# A Nanobody Interface with a Bacillaceae Molybdenum Metabolism Regulator

A helical tryptophan, set among aromatic, polar and acidic side chains, distinguishes the site considered here. The target is a molybdenum metabolism regulator from Bacillaceae, possibly one domain of it, and the binder is a nanobody.

Target sequence: MNKQQFWQLIEQSNKQEEPIEWLTETLAQKEVAEIVDLEYYFQTFQQESYQSRLWAAAYLLMDGCSDDTFDYFCGWLIIQGEETFHKVLESPEYLAAYITEENLGEEGYPQNEELLTAGFDACTLKKTGDIK

Starting nanobody: QVQLVETGGGLVQPGGSLKLSCAASGSITDFKATGWYRQAPGKQRELVATMNRGDYTFSEDSVKGRFTISRDNAKNTVYLQMNSLKPEDTAVYYCNALSMDDGLKDYWGQGTQVTVSS

A model of the two together, with the target as the first chain:
Amino acid sequence: MNKQQFWQLIEQSNKQEEPIEWLTETLAQKEVAEIVDLEYYFQTFQQESYQSRLWAAAYLLMDGCSDDTFDYFCGWLIIQGEETFHKVLESPEYLAAYITEENLGEEGYPQNEELLTAGFDACTLKKTGDIK
Amino acid sequence: QVQLVETGGGLVQPGGSLKLSCAASGSITDFKATGWYRQAPGKQRELVATMNRGDYTFSEDSVKGRFTISRDNAKNTVYLQMNSLKPEDTAVYYCNALSMDDGLKDYWGQGTQVTVSS
Repeated sequence: MNKQQFWQLIEQSNKQEEPIEWLTETLAQKEVAEIVDLEYYFQTFQQESYQSRLWAAAYLLMDGCSDDTFDYFCGWLIIQGEETFHKVLESPEYLAAYITEENLGEEGYPQNEELLTAGFDACTLKKTGDIK
Repeated sequence: QVQLVETGGGLVQPGGSLKLSCAASGSITDFKATGWYRQAPGKQRELVATMNRGDYTFSEDSVKGRFTISRDNAKNTVYLQMNSLKPEDTAVYYCNALSMDDGLKDYWGQGTQVTVSS
């Protein structure tokens, strides 16, 4: 899996009713090496988002921000897709026009914890046939 | 308070190499991320490369394959190995550390000039 294929998979997941569940099930059908590549790209883009301007935006949007909830914000941002991810990194003010109540994660915050574990969950599903 | 001190900048010919160092006054493993930004004349400061506590790294596309970020935790030092330097790499390079314990606070060094000129 290369960088473009990573983003294509993310964008395909956004077309699903349950993006992360679909992503996990789709990854579970791939070779372990491809799942490892997805984890690598996810970690790489999450690392790119570790900037003070994004941290400040997350703090304002979530009425505070811990180390963990910032990672969930980064996961939410990545799942929005390549174009939104880069626009926000270039100008976090873009979030003011982008965010709606419909595109927020659980509990009405821009957070996605499930993406952080999608590679692990896919490996578990592949091995056992059950994530739960 | 954490202080960051950059060294290793200078004048180099195209195709040359430099290794930047950023010495921190505190433990670099306490930061969520450490890394390098650069600011060219007339441009905004841009991210070059970062790494987290788990050794995951990011490098911008224009420097991938040429620049490598690394660290020595015992010396509290972050490095940027810059190879195959181009005139477009000419900038002031800044060390940055993103604090997880101070909320939204980050720390910046004073910068080191890198000039790539024939």

All structures and binding effects described here are computed predictions rather than measurements. Numbering is sequential along each chain and follows no antibody scheme.

In the starting model, the binder's CDR1 reaches target Tyr50, Trp55, Phe70 and the acidic pair Asp67 and Asp71. CDR2 lies along target Gln43, Gln47 and Glu48 and extends to Asp67, while CDR3 covers the surface around Ser52 and Trp55. A script chooses the swaps, and each variant is compared with the baseline, the best design so far.

## 1. F58M

F58M, in CDR2, gives a far poorer predicted binder. The original phenylalanine rests against target Gln47 and Glu48, whereas with methionine the nanobody cannot be placed reliably. A flat, rigid ring may support these side chains better than a flexible chain does. The starting design remains the baseline.

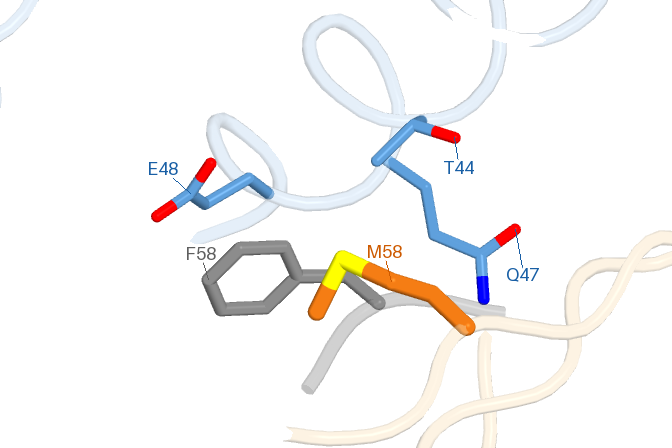
F58M beside target Thr44, Gln47 and Glu48, with the old side chain in gray, the new one in orange and target residues in blue. Here and below, any dashes link polar atoms that lie close in one sampled model; the text goes by what most predictions agree on, which may be fewer bonds.

## 2. S99H/L104M

The CDR3 pair S99H/L104M is predicted to be tolerated, with essentially no change. Binder position 99 loses a marginal contact with target Trp55. Position 104 keeps Trp55 and trades target Ala56 for Ser52, while binder Met100 gains target Phe70. Methionine plausibly does much the same nonpolar work as leucine. Neither swap is kept.

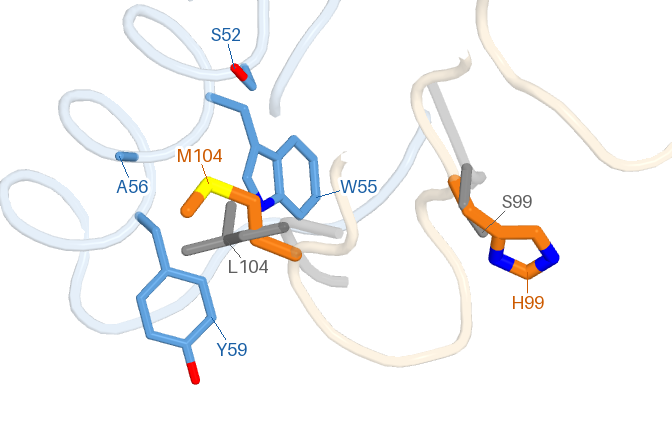
S99H/L104M with target Ser52, Trp55, Ala56 and Tyr59.

## 3. G54R/S99D

With G54R/S99D, the modelled interface improves. In CDR2, Arg54 grazes target Gln43, where glycine has no lasting contact. In CDR3, Asp99 gives up serine's faint touch on target Trp55, and Met100 shifts from target Asp67 to Phe70. These small changes do not clearly explain the gain, and neither swap can be credited alone. Both enter the baseline.

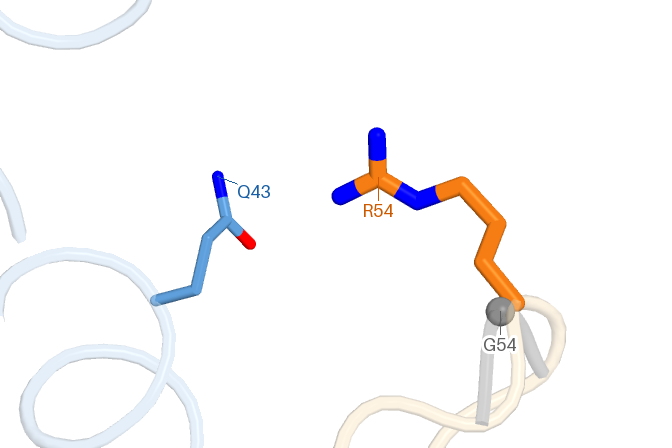
G54R near target Gln43.

## 4. F58M

On the updated baseline, F58M is predicted to be severely damaging. The ring lying against target Gln47 and Glu48 is removed, and no dependable binding arrangement emerges. The newly adopted swaps apparently cannot compensate, so binder Phe58 stays.

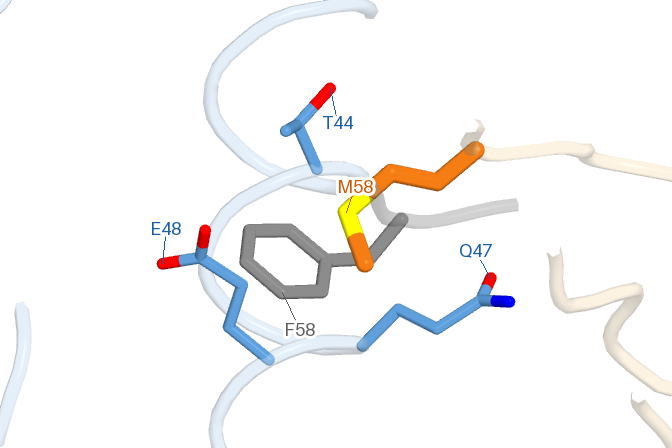
F58M alongside target Thr44, Gln47 and Glu48.

## 5. M100T

The CDR3 variant M100T is expected to be a stronger binder. Methionine contacts target Trp55 and Phe70; threonine keeps Trp55, releases Phe70 and forms a hydrogen bond with target Asp67. A short side chain bearing both a methyl and a hydroxyl seems to suit this boundary between aromatic and acidic surface. Thr100 is carried forward.

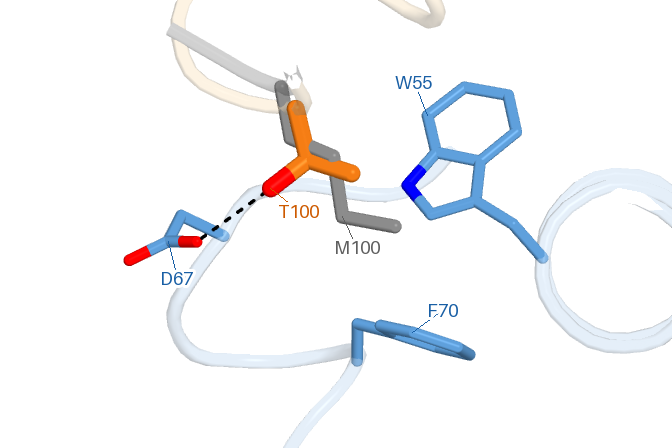
M100T among target Trp55, Asp67 and Phe70.

## 6. F58M/L104F

Under F58M/L104F, the modelled interface deteriorates sharply. In the baseline, binder Phe58 meets target Gln47 and Glu48, and binder Leu104 meets target Ser52 and Trp55. The variant's placement is too uncertain to assign contacts. F58M could account for the loss unaided, so little is learned about Phe104. Both swaps are dropped.

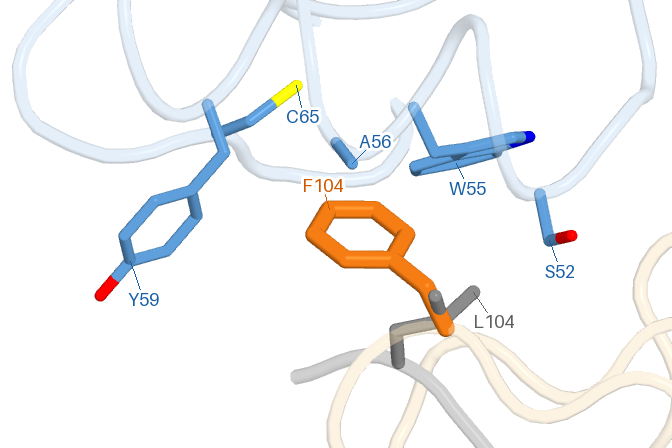
L104F with target Ser52, Trp55, Ala56, Tyr59 and Cys65.

## 7. L104Y

L104Y yields a poorer predicted binder. Tyrosine preserves leucine's contact with target Trp55 but loses Ser52, and a new contact between binder Asn52 and target Tyr50 does not make up the difference. The long, flat ring may fit this spot less closely than a compact, branched chain. The baseline keeps Leu104.

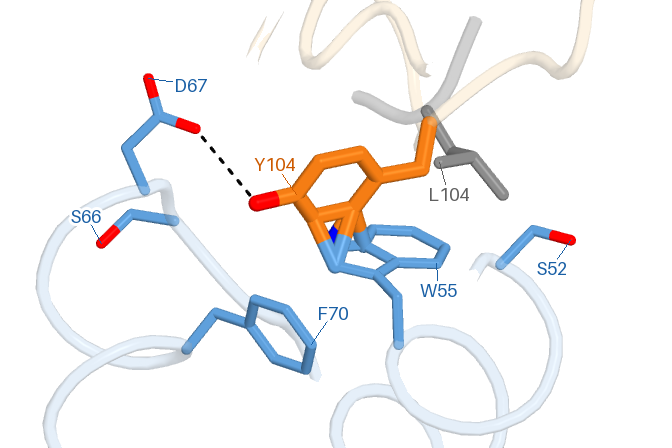
L104Y with target Ser52, Trp55, Ser66, Asp67 and Phe70.

## 8. F58M/L98I

The F58M/L98I variant is expected to be a much weaker binder. Baseline Leu98, in CDR3, lies across target Tyr50, Gln51 and Ser52, while binder Phe58 covers target Gln47 and Glu48. With both replaced, the model settles on no credible complex. F58M masks any separate effect of isoleucine, and the baseline stands.

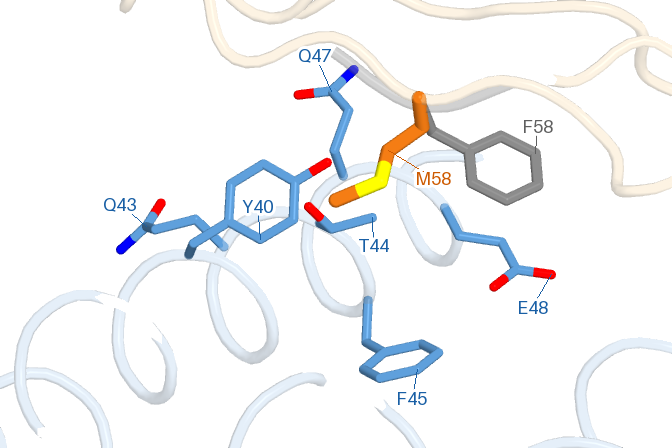
F58M, with the variant superimposed on the earlier design's pose, near target Gln43, Thr44, Gln47 and Glu48.

## 9. L98I/L104F

L98I/L104F is predicted to be strongly damaging. Binder Ile98 retains target Tyr50 but loses Gln51 and Ser52, and binder Asp106 no longer nestles against Ser52. Binder Phe104 still reaches target Ser52 and Trp55, as leucine does. Branching nearer the backbone at position 98 may spoil the fit, although this pair does not isolate that effect. Neither swap is retained.

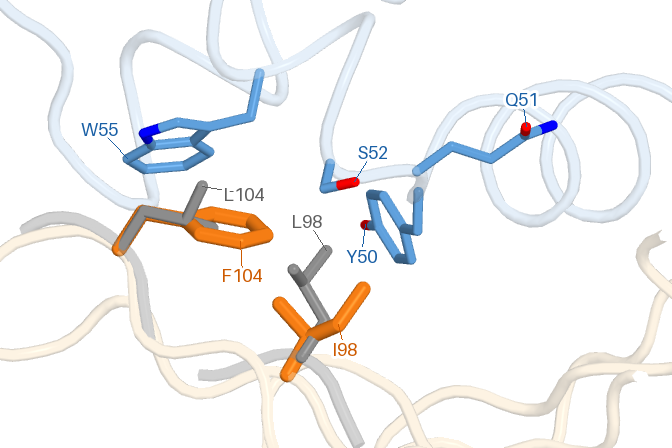
L98I/L104F beside target Tyr50, Gln51, Ser52 and Trp55.

## 10. F58M

F58M, now applied alone to the baseline carrying Thr100, again produces a far poorer predicted binder. Without the ring against target Gln47 and Glu48, the nanobody's position is unresolved. The preference for phenylalanine thus persists across backgrounds, and the baseline is unchanged.

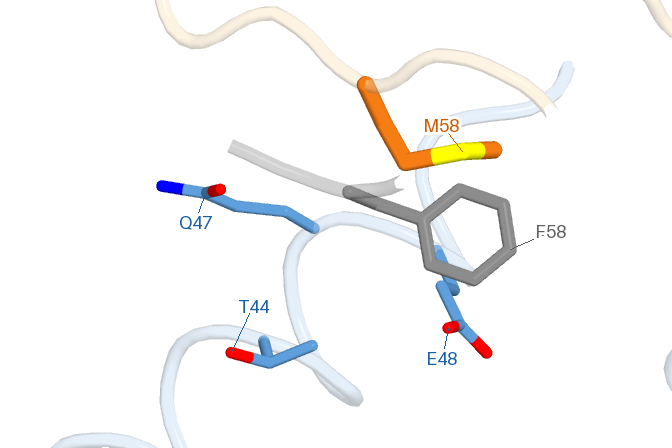
F58M near target Thr44, Gln47 and Glu48.

## 11. R54Y/T57I

The CDR2 pair R54Y/T57I is predicted to be advantageous. Binder Tyr54 loses arginine's glancing contact with target Gln43 and finds no stable partner, while binder Ile57 only brushes target Thr44 and Gln47, as threonine does. The contacts leave the gain unexplained, though an effect on loop shape is possible. Both swaps join the baseline.

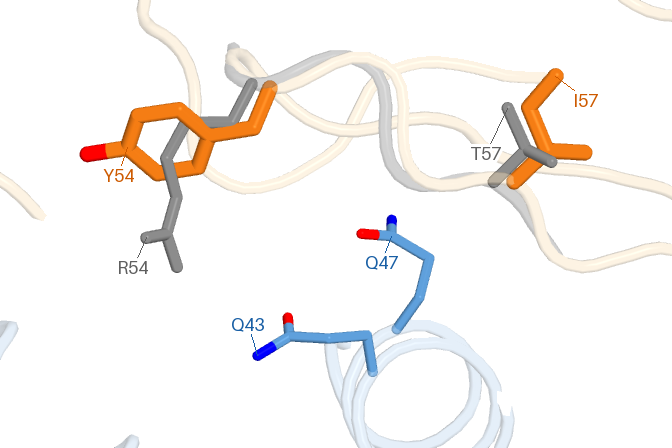
R54Y/T57I with target Gln43 and Gln47.

## 12. N52T/L104Y

With N52T/L104Y, the modelled interface deteriorates greatly. Baseline Asn52, in CDR2, lies against target Gln47 and hydrogen-bonds to it, while binder Leu104 contacts target Ser52 and Trp55. The variant has no trustworthy bound arrangement. Since L104Y alone costs less on an earlier baseline, threonine probably adds to the loss, perhaps through its shorter reach. The pair is discarded.

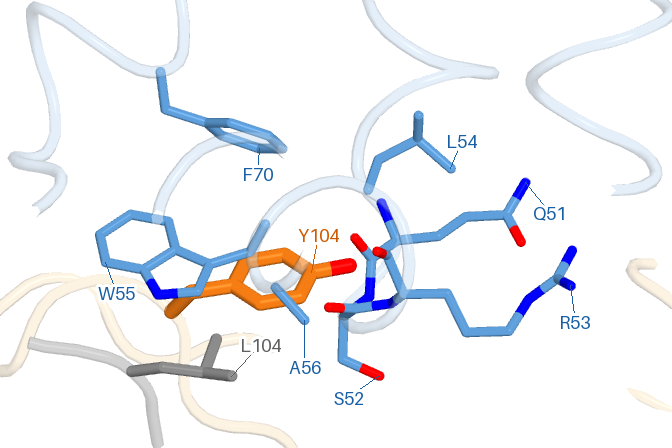
L104Y, with the variant overlaid on the earlier design's pose, near target Gln51, Ser52, Trp55 and Ala56.

## 13. K32L

K32L, in CDR1, is expected to make a much weaker binder. Lysine forms salt bridges with target Asp67 and Asp71, hydrogen-bonds to the Asp67 backbone and lies against Tyr50 and Asp67. Leucine can supply neither the charge nor the hydrogen bond, which probably explains why no convincing complex is found. Lys32 stays.

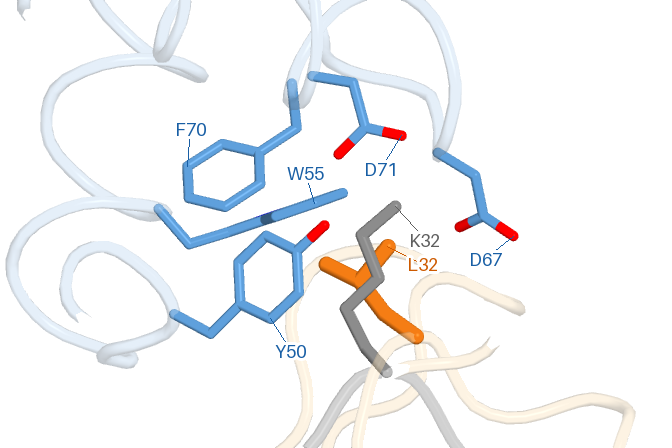
K32L among target Tyr50, Trp55, Asp67, Phe70 and Asp71.

## 14. K32N

K32N is predicted to be highly damaging. Asparagine keeps the contact with target Tyr50 but loses all of lysine's links to Asp67 and Asp71; elsewhere, binder Thr50 settles against target Gln47. Polarity alone appears insufficient, as the acidic pair seems to call for length and positive charge. The swap is not adopted.

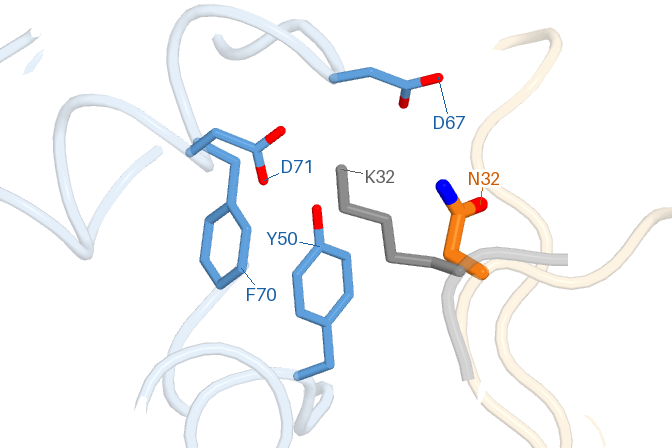
K32N with target Tyr50, Asp67, Phe70 and Asp71.

## 15. R53D/L98G

The R53D/L98G variant is a far poorer predicted binder. Baseline Arg53, in CDR2, forms a salt bridge with target Asp67, and binder Leu98 spans target Tyr50 to Ser52. The variant cannot be positioned with any assurance. Aspartate may repel Asp67 and glycine may leave a cavity, but their effects cannot be separated. The baseline holds.

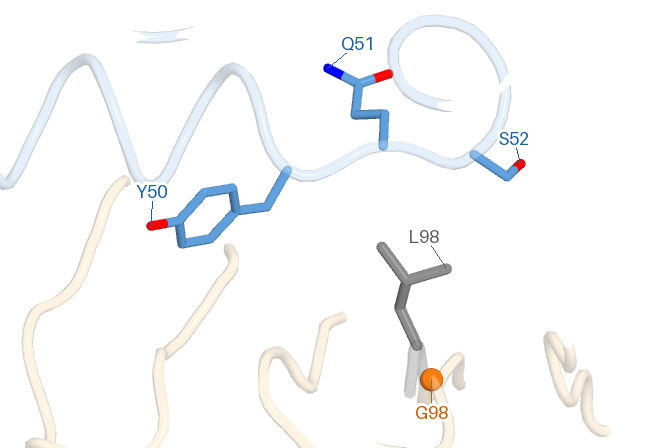
L98G, with the variant placed on the earlier design's pose, beside target Tyr50, Gln51 and Ser52.

## 16. R53N/L104P

Following R53N/L104P, the modelled interface deteriorates severely. Binder Asn53 loses the salt bridge to target Asp67 and has no persistent contact. Binder Pro104 keeps target Trp55 but exchanges Ser52 for Ala56 and Tyr59, while binder Ala33 gains target Tyr50. The lost charge, proline's constraint on the backbone, or both could be responsible. Neither swap is kept.

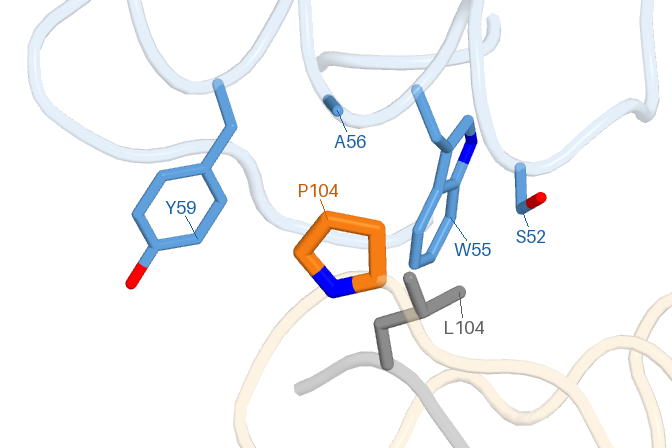
L104P with target Ser52, Trp55, Ala56 and Tyr59.

## 17. R53N/T100I

R53N/T100I is expected to give a weaker binder. Target Asp67 loses both its salt bridge from binder Arg53 and its hydrogen bond from binder Thr100. Isoleucine instead rests against target Trp55, Asp67 and Phe70, and binder Thr50 adds packing against target Gln47. The extra packing seems a poor exchange for polar partners to the carboxylate, and the variant is set aside.

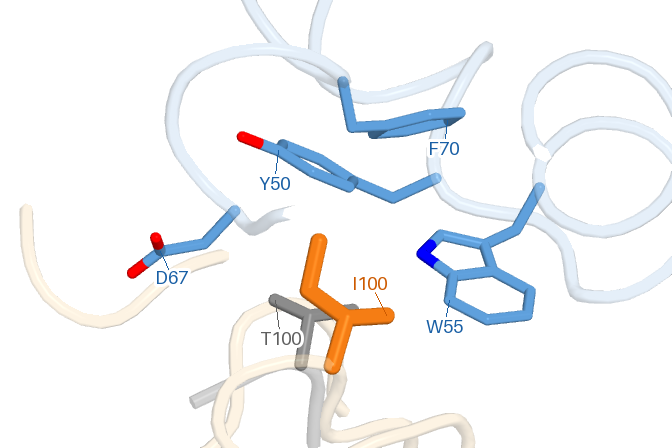
T100I among target Tyr50, Trp55, Asp67 and Phe70.

## 18. R53K/L104Y

R53K/L104Y is predicted to be damaging. Binder Lys53 keeps a positive charge but only skims target Asp67, without arginine's salt bridge. Binder Tyr104 contacts target Trp55, Ala56 and Tyr59 but loses Ser52, while binder Lys32 gains target Phe70. Because L104Y is unfavorable alone, the cost of lysine remains uncertain. The baseline is retained.

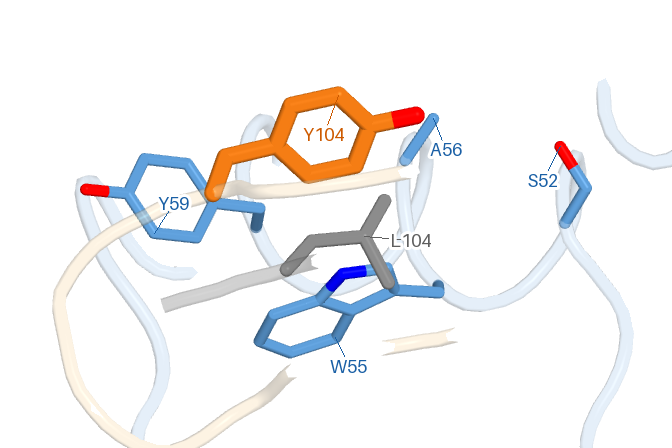
L104Y beside target Ser52, Trp55, Ala56 and Tyr59.

## The resulting design and what the target favors

The best design is variant 11, which differs from the start by G54Y/T57I/S99D/M100T. It is a far better predicted binder than the starting nanobody, although its interface is modelled with only moderate confidence.

Final nanobody: QVQLVETGGGLVQPGGSLKLSCAASGSITDFKATGWYRQAPGKQRELVATMNRYDYIFSEDSVKGRFTISRDNAKNTVYLQMNSLKPEDTAVYYCNALDTDDGLKDYWGQGTQVTVSS

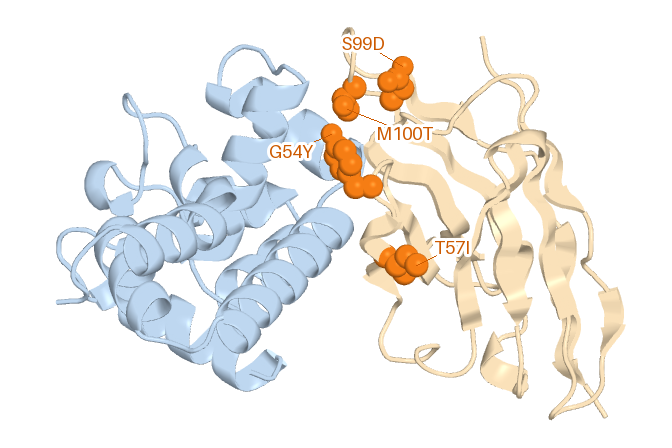
The whole final complex, with the target in pale blue, the binder in pale orange and the side chains that differ from the start as orange spheres.

Opposite the target's acidic patch, the predictions favor positive charges and hydrogen-bond donors: binder Lys32 facing target Asp67 and Asp71, with binder Arg53 and Thr100 also engaging Asp67. M100T is the only gain traced to a single swap. Binder Asp101 leaves a like charge near target Asp67, and its effect is untested.

Around target Gln47 and Glu48, they favor the aromatic ring of binder Phe58, with binder Thr50 and Asn52 supplying hydrogen bonds to Gln47. Along target Tyr50 to Trp55, they favor aliphatic side chains that also reach Ser52: leucine at binder position 98 and leucine, or perhaps methionine, at 104. Binder Tyr54, Ile57 and Asp99 come from favorable pairs but have no clear contact role.

The predictions argue against a neutral residue at binder position 32, methionine at 58 and tyrosine at 104. On the less direct evidence of paired swaps, they also discourage removing the binder's charge at 53, shortening Asn52, reshaping Leu98 or placing proline at 104.